# Reviewing a minibinder against Shewanella SseE

This site on SseE, a secretion system effector from Shewanella, mixes aromatic side chains with acidic and basic ones across several strands and loops. A binder has to cover the greasy surface without burying a charge or polar group that lacks a partner. All structures and binding effects here are computed estimates, and only experiment could confirm them.

Target sequence: MDPVTLYLAKQGIEVSSAYFESSQFEWGKSWDTQHWSLVYRVDDNTLTICDFSSKGNNTGISSAVSQLVEQLKLIRHRVPEIKQIRGMVIHDACLPALGLARKALQNVLIKQGAKEVHQADGTWLVY

Starting binder, 92 residues: GKEERERVFTFYIFNGDYVDIYQFTSSKARPKKLGTIPLEKLEKAIKKSKKEVSKDYKLVEIKLDNGEEVRVAVPKNFKAGKFYKAEYYIEQ

Here is the predicted structure of the unmutated complex.
Amino acid sequence: MDPVTLYLAKQGIEVSSAYFESSQFEWGKSWDTQHWSLVYRVDDNTLTICDFSSKGNNTGISSAVSQLVEQLKLIRHRVPEIKQIRGMVIHDACLPALGLARKALQNVLIKQGAKEVHQADGTWLVY
Amino acid sequence: GKEERERVFTFYIFNGDYVDIYQFTSSKARPKKLGTIPLEKLEKAIKKSKKEVSKDYKLVEIKLDNGEEVRVAVPKNFKAGKFYKAEYYIEQ
Repeated sequence: MDPVTLYLAKQGIEVSSAYFESSQFEWGKSWDTQHWSLVYRVDDNTLTICDFSSKGNNTGISSAVSQLVEQLKLIRHRVPEIKQIRGMVIHDACLPALGLARKALQNVLIKQGAKEVHQADGTWLVY
Repeated sequence: GKEERERVFTFYIFNGDYVDIYQFTSSKARPKKLGTIPLEKLEKAIKKSKKEVSKDYKLVEIKLDNGEEVRVAVPKNFKAGKFYKAEYYIEQ
């Protein structure tokens, strides 16, 4: 059990296995709340945000993003094994509505001090 | 990483006579589709390969439709319609 999943369990939050598309490949953990869904993975000391979407039919993308960013800050502070949080800049060409929440998250993270890091596989935001 | 070992996962999604080949590395956010090839092409590549990555997996080189060549771990006893996942390490 990774240290983030353990931390969430201590907070009473149960996460499930996240499977990539229609496959049997587990690529991370699914943290599902009333307002958003998150797929994350922990490798060594890095928390990777694999996917993020806002829930519901609301115009509350900004609120969902703010709630997630607060949780990520708490994790960064309270889980000492985590030295960085990262997410790749959008390169998923799925539904435009799914991309809106990711773009909003990226913009907030940049305002909060996240740095763009360019690598051979794409651009990452690192907090 | 230079001397760092990178965990690599290869998995396959079957679409009848075709197979989608995916690769996931621990340094990436999500699996990347390497390409789609005819199943027969994969089977032939498995038979020709003499390179092994483990007791149960071979390393094969496959030329994709776009001309790119990729190296993937495939099971020695490949059966269409079964799910396979291979984990191995590479050096940078």

Initially, binder F9, F11, I13, Y22, F24, P31, F83 and K85 pack around the target loop running from F20 to F25. The backbone of binder residues 26 to 29 makes hydrogen bonds to target R41 and R86. Each candidate is compared with the template, the best design so far.

## R30M + K85M

R30M + K85M is predicted to render the binder less potent at binding the target. In the template, R30 packs against target W27 near the like charge of R102, and K85 lies against target F25. Methionine should remove that repulsion and keep a long side chain, yet the candidate has no reliable pose, leaving the cause unclear.

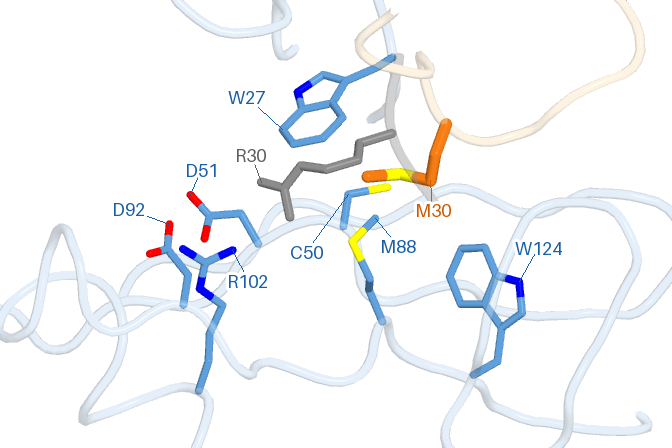
R30M near target W27 and R102, with the old side chain gray, the new one orange and target residues blue. Here and below, any dashes link polar atoms that lie close in one sampled model; the text follows the consensus of the predictions, so the two can differ.

## F24Y + K28I

What is modeled here is F24Y + K28I, and it appears to enhance binding greatly. On the binder's second strand, F24 packs against target F25 and R41. Tyrosine keeps those contacts, reaches target W27, and adds hydrogen bonds to the W27 backbone and to R41.

In the loop, I28 retains the backbone bond to target R41 but gives up the lysine's salt bridge to target D121. Binder S27 also loses its backbone bond to target R86. The gain plausibly comes from a hydroxyl finding polar partners at the edge of an aromatic patch, though this pair cannot prove it. Both replacements enter the template.

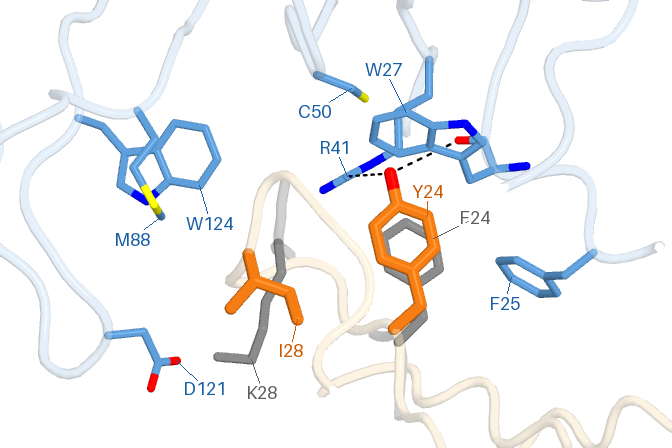
F24Y + K28I among target F25, W27, R41 and D121.

## P31S + F83A

P31S + F83A sharply weakens predicted binding. The template's P31 nestles against target F20, F25 and W27, while F83, in another loop, covers target Q24 and F25. The candidate cannot be placed with confidence. Both replacements remove nonpolar surface, and serine also loosens the loop, so either could be responsible.

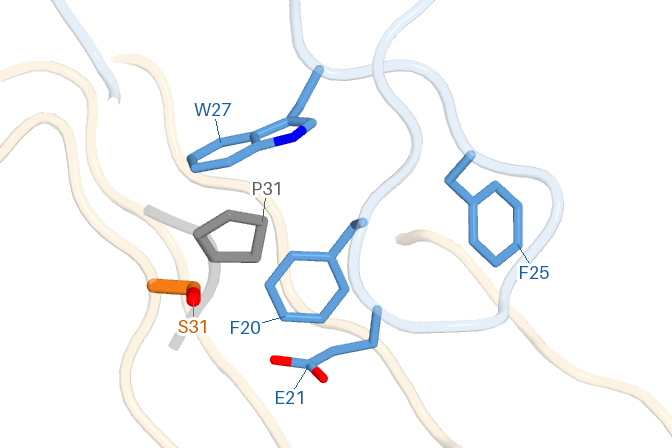
P31S beside target F20, F25 and W27.

## Y24V + P31F

Y24V + P31F renders the binder far less potent in the prediction. Both template residues touch target F25 and W27, and no dependable pose survives the change. Valine lacks the tyrosine's reach and hydroxyl, while phenylalanine may be too bulky for the proline's space.

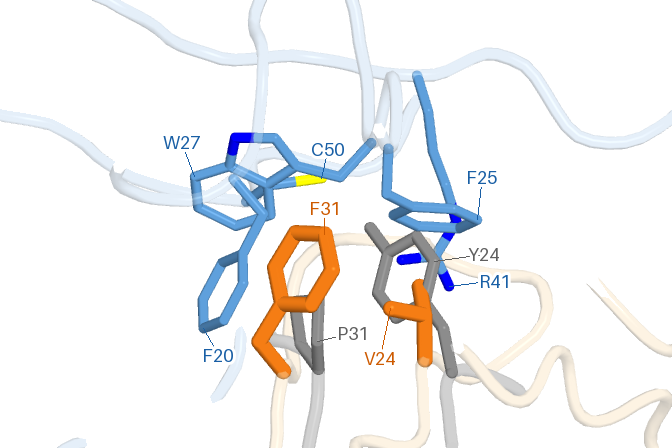
Y24V + P31F laid onto the template's pose, near target F20, F25, W27 and R41.

## Y24F + F83H

Modeling Y24F + F83H suggests severely impaired binding. Phenylalanine cannot make the tyrosine's hydrogen bonds to target W27 and R41, and histidine offers target Q24 and F25 a smaller, more polar ring. The starting design has a pose with F24 whereas this candidate has no convincing one, so the histidine may share the blame.

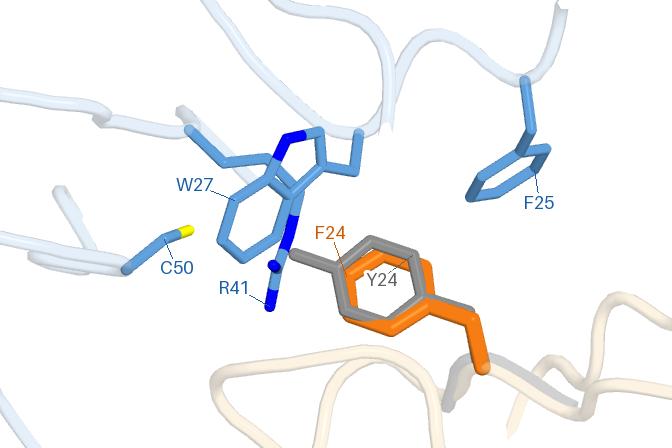
Y24F with target F25, W27 and R41.

## A29N + K85N

A29N + K85N weakens computed binding. The template's A29 only grazes a target surface that includes C50, M88 and W124. Asparagine packs against C50 and M88 and hydrogen-bonds to the C50 backbone, while binder N85 still touches target F25. The new contacts do not explain the decline, although stripping water from either amide could cost more than it returns.

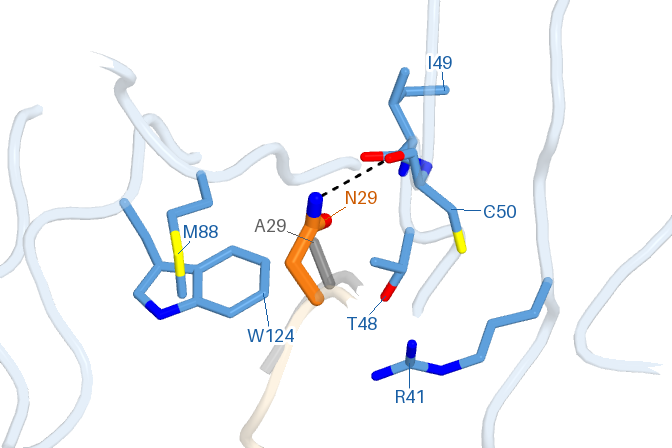
A29N near target C50, M88 and W124.

## E6S + I28M

E6S + I28M is expected to render the binder less potent. Serine removes a first-strand charge that sits near the like-charged target D121, and makes no lasting contact itself. M28 preserves the backbone bond to target R41. Nothing here accounts for the loss, although the more flexible methionine may hold the loop less firmly than isoleucine.

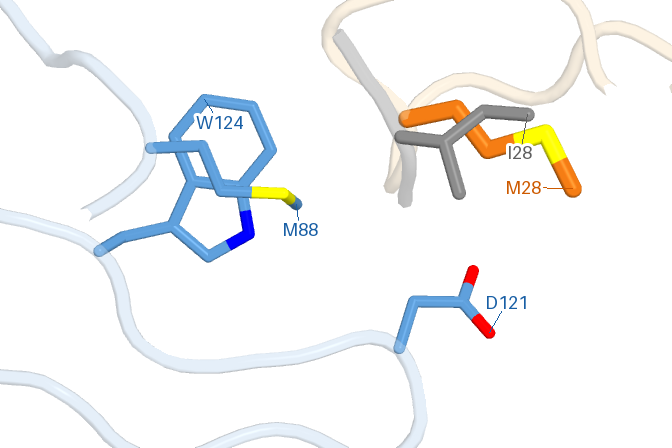
I28M beside target M88, D121 and W124.

## R7Y + F11Y

The model for R7Y + F11Y points to greatly impaired binding. On the template's first strand, R7 forms a salt bridge with target D43, and F11 packs against target F20 and F25. The candidate's pose is uncertain. It gives up the charge needed for that bridge and may push an unpartnered hydroxyl into the aromatic contact.

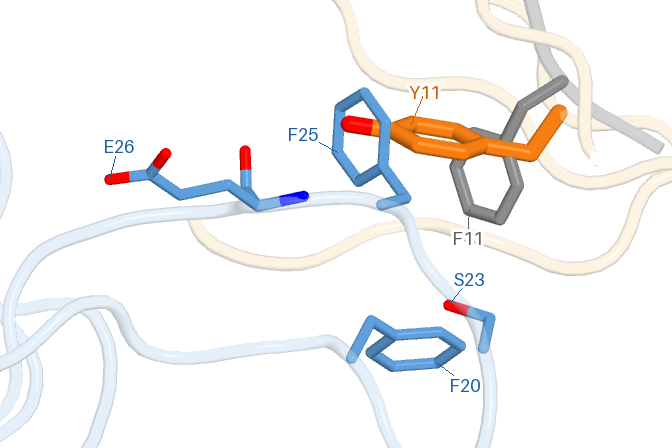
F11Y laid onto the template's pose, near target F20, S23 and F25.

## Y24F + A29P

Y24F + A29P markedly weakens predicted binding. Binder F24 still packs against target F25, W27 and R41, but the hydrogen bonds are gone. P29 turns the alanine's glancing contact into packing against target M88 and W124. With the ring's contacts preserved, the missing hydroxyl is the likelier cause, though the proline could also contribute.

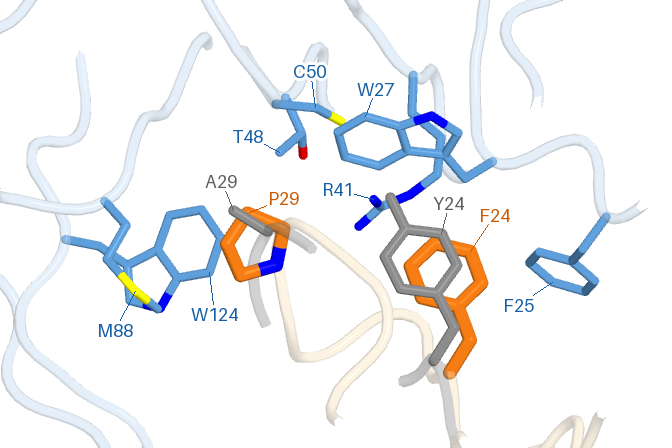
Y24F + A29P with target F25, W27, R41, M88 and W124.

## A29P + Y84H

A29P + Y84H renders the binder more potent, by the prediction. P29 again packs against target M88 and W124, and binder T25 gains a backbone hydrogen bond to target R41. Position 84, on the sixth strand, makes no sustained target contact with either side chain.

Proline plausibly adds nonpolar surface while stiffening the loop, although an indirect effect of histidine remains possible. Since P29 is tolerated here, the previous candidate's loss points more strongly to the missing Y24 hydroxyl. Both replacements join the template.

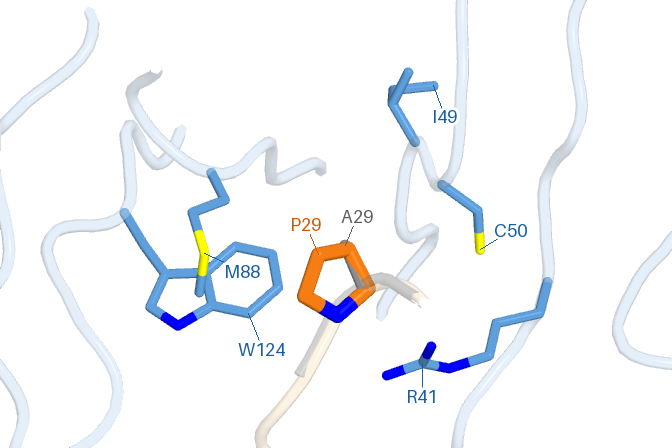
A29P near target R41, M88 and W124.

## S26K + K85Y

With S26K + K85Y modeled, binding appears impaired. Binder K26 keeps the serine's backbone bonds to target R41 and R86, packs against target D43, and forms a salt bridge with target D44. Binder R30 gains a bridge to target E21, while R7 loses its bridge to D43. Y85 only brushes target F25, where the lysine packs. Exposed salt bridges often yield little because they compete with water, and these may not offset the losses.

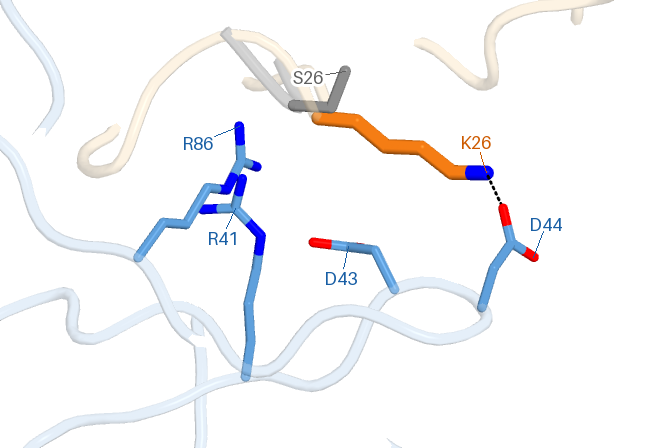
S26K among target R41, D43, D44 and R86.

## Y22E + S27Y

Y22E + S27Y greatly weakens expected binding, leaving no trustworthy pose. The template's Y22 packs against target F20, and S27 lightly touches target R41, M88, D121 and W124. Glutamate puts a charge where a ring meets a ring, and tyrosine at 27 may crowd the loop. Their effects cannot be separated.

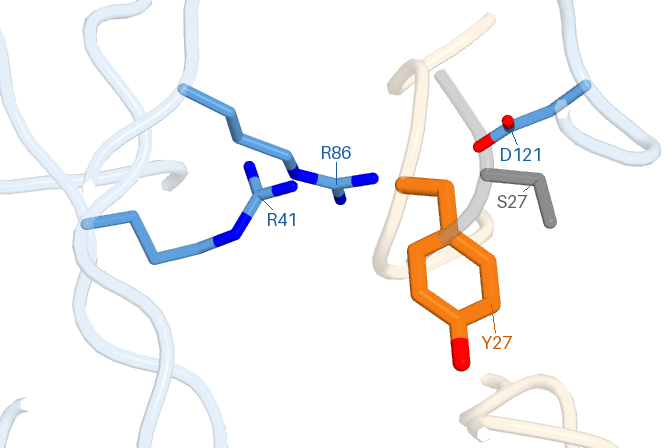
S27Y near target R41, R86 and D121.

## F11V + R30I

F11V + R30I is computed to render the binder much less potent. In the template, F11 packs against target F20 and F25, and R30 against target F20 and W27. The candidate has no well-defined placement. Both new side chains are hydrophobic but short and branched, so they probably fail to reach the same rings.

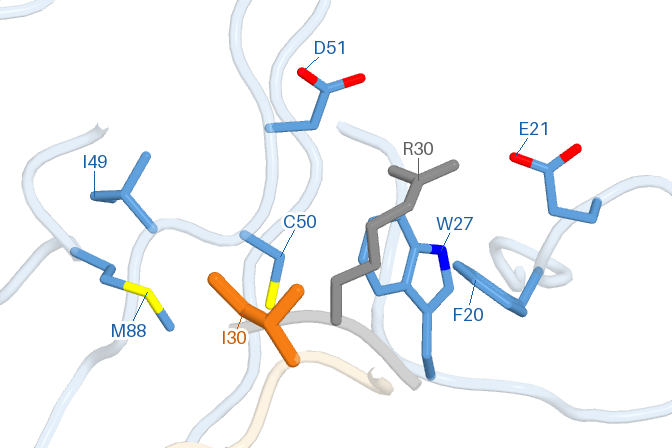
R30I beside target F20, E21 and W27.

## Y24A + P29V

What is modeled next is Y24A + P29V, and it appears to impair binding heavily. Alanine removes the ring and hydroxyl that engage target F25, W27 and R41. Valine might still meet target M88 and W124, but lacks proline's backbone constraint. Without a credible pose, the position 24 loss is only the leading suspect.

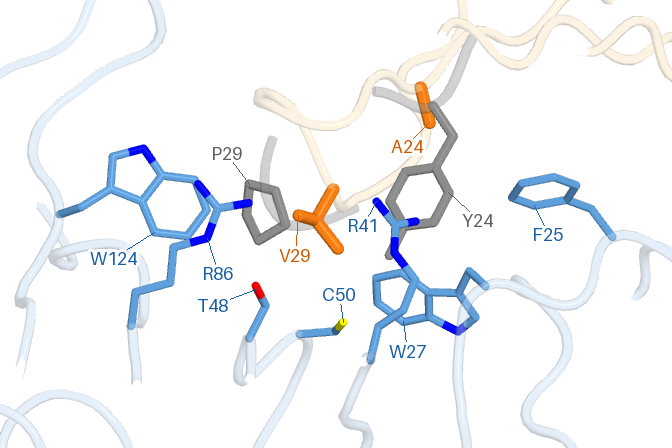
Y24A + P29V with target F25, W27, R41 and W124.

## F11K + F83N

F11K + F83N strongly weakens predicted binding, and the pose becomes unreliable. Both template phenylalanines pack against target F25, with F11 also meeting target F20 and F83 meeting target Q24. A charge and an amide are likely poor substitutes on this mostly nonpolar surface.

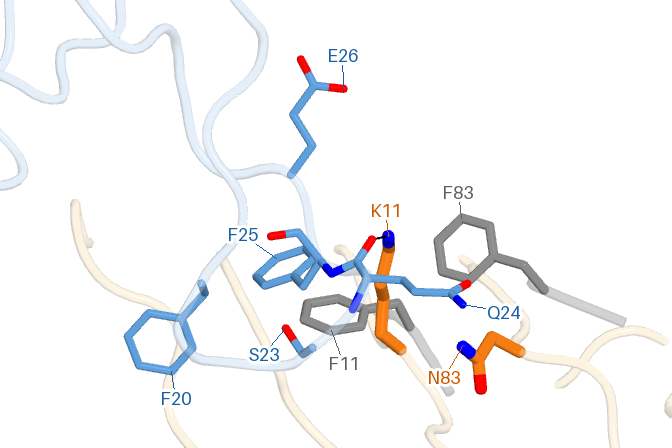
F11K + F83N around target F20, Q24 and F25.

## F9R + K63E

F9R + K63E renders the binder more potent in the model. On the first strand, R9 packs against target F25 as the phenylalanine does, but brings a like charge near target R41. Position 63, on the fourth strand, has no persistent target contact before or after. Binder R7 loses its bridge to target D43, and binder T25 its backbone bond to R41. These contacts do not explain the improvement, and neither replacement can be credited alone. Both are carried forward.

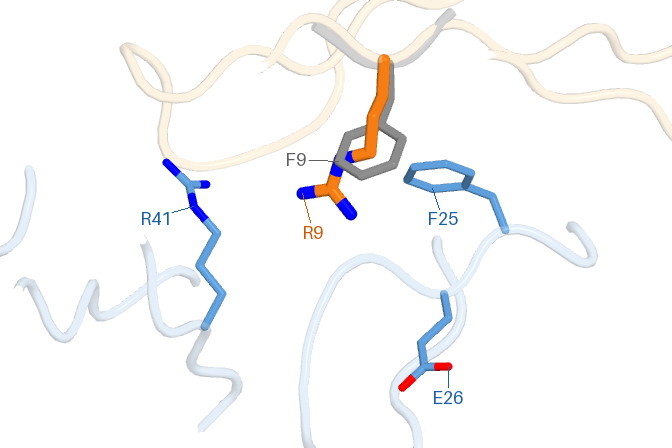
F9R near target F25, E26 and R41.

## The resulting design

The best design carries F9R + F24Y + K28I + A29P + K63E + Y84H. Its predicted binding is far better than that of the start, and its modeled interface is confident.

Final sequence: GKEERERVRTFYIFNGDYVDIYQYTSSIPRPKKLGTIPLEKLEKAIKKSKKEVSKDYKLVEIELDNGEEVRVAVPKNFKAGKFHKAEYYIEQ

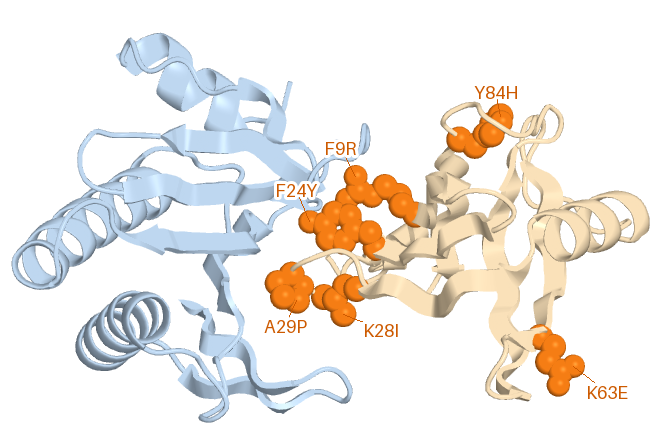
The whole final complex, with the target pale blue, the binder pale orange and side chains differing from the start as orange spheres.

## What this target wants

The predictions favor close packing around target F20, F25 and W27, supplied by binder phenylalanines at 11 and 83, tyrosine at 22 and proline at 31. The best-supported preference is tyrosine at binder position 24, whose hydroxyl can bond to target R41 and the W27 backbone. In the binder loop, they favor backbone bonds from S26 and I28 to target R41, with S26 also reaching R86, and proline at 29 against target M88 and W124. Long, basic side chains at binder positions 9, 30 and 85 are compatible with lying against the target's rings.

The predictions discourage shrinking the binder's aromatic core, making positions 11, 22 or 83 more polar, and adding bulk at 27 or 31. Adding salt bridges or removing like-charge neighbors brings no dependable gain. Because every replacement comes paired with another, these preferences remain inferences about individual positions.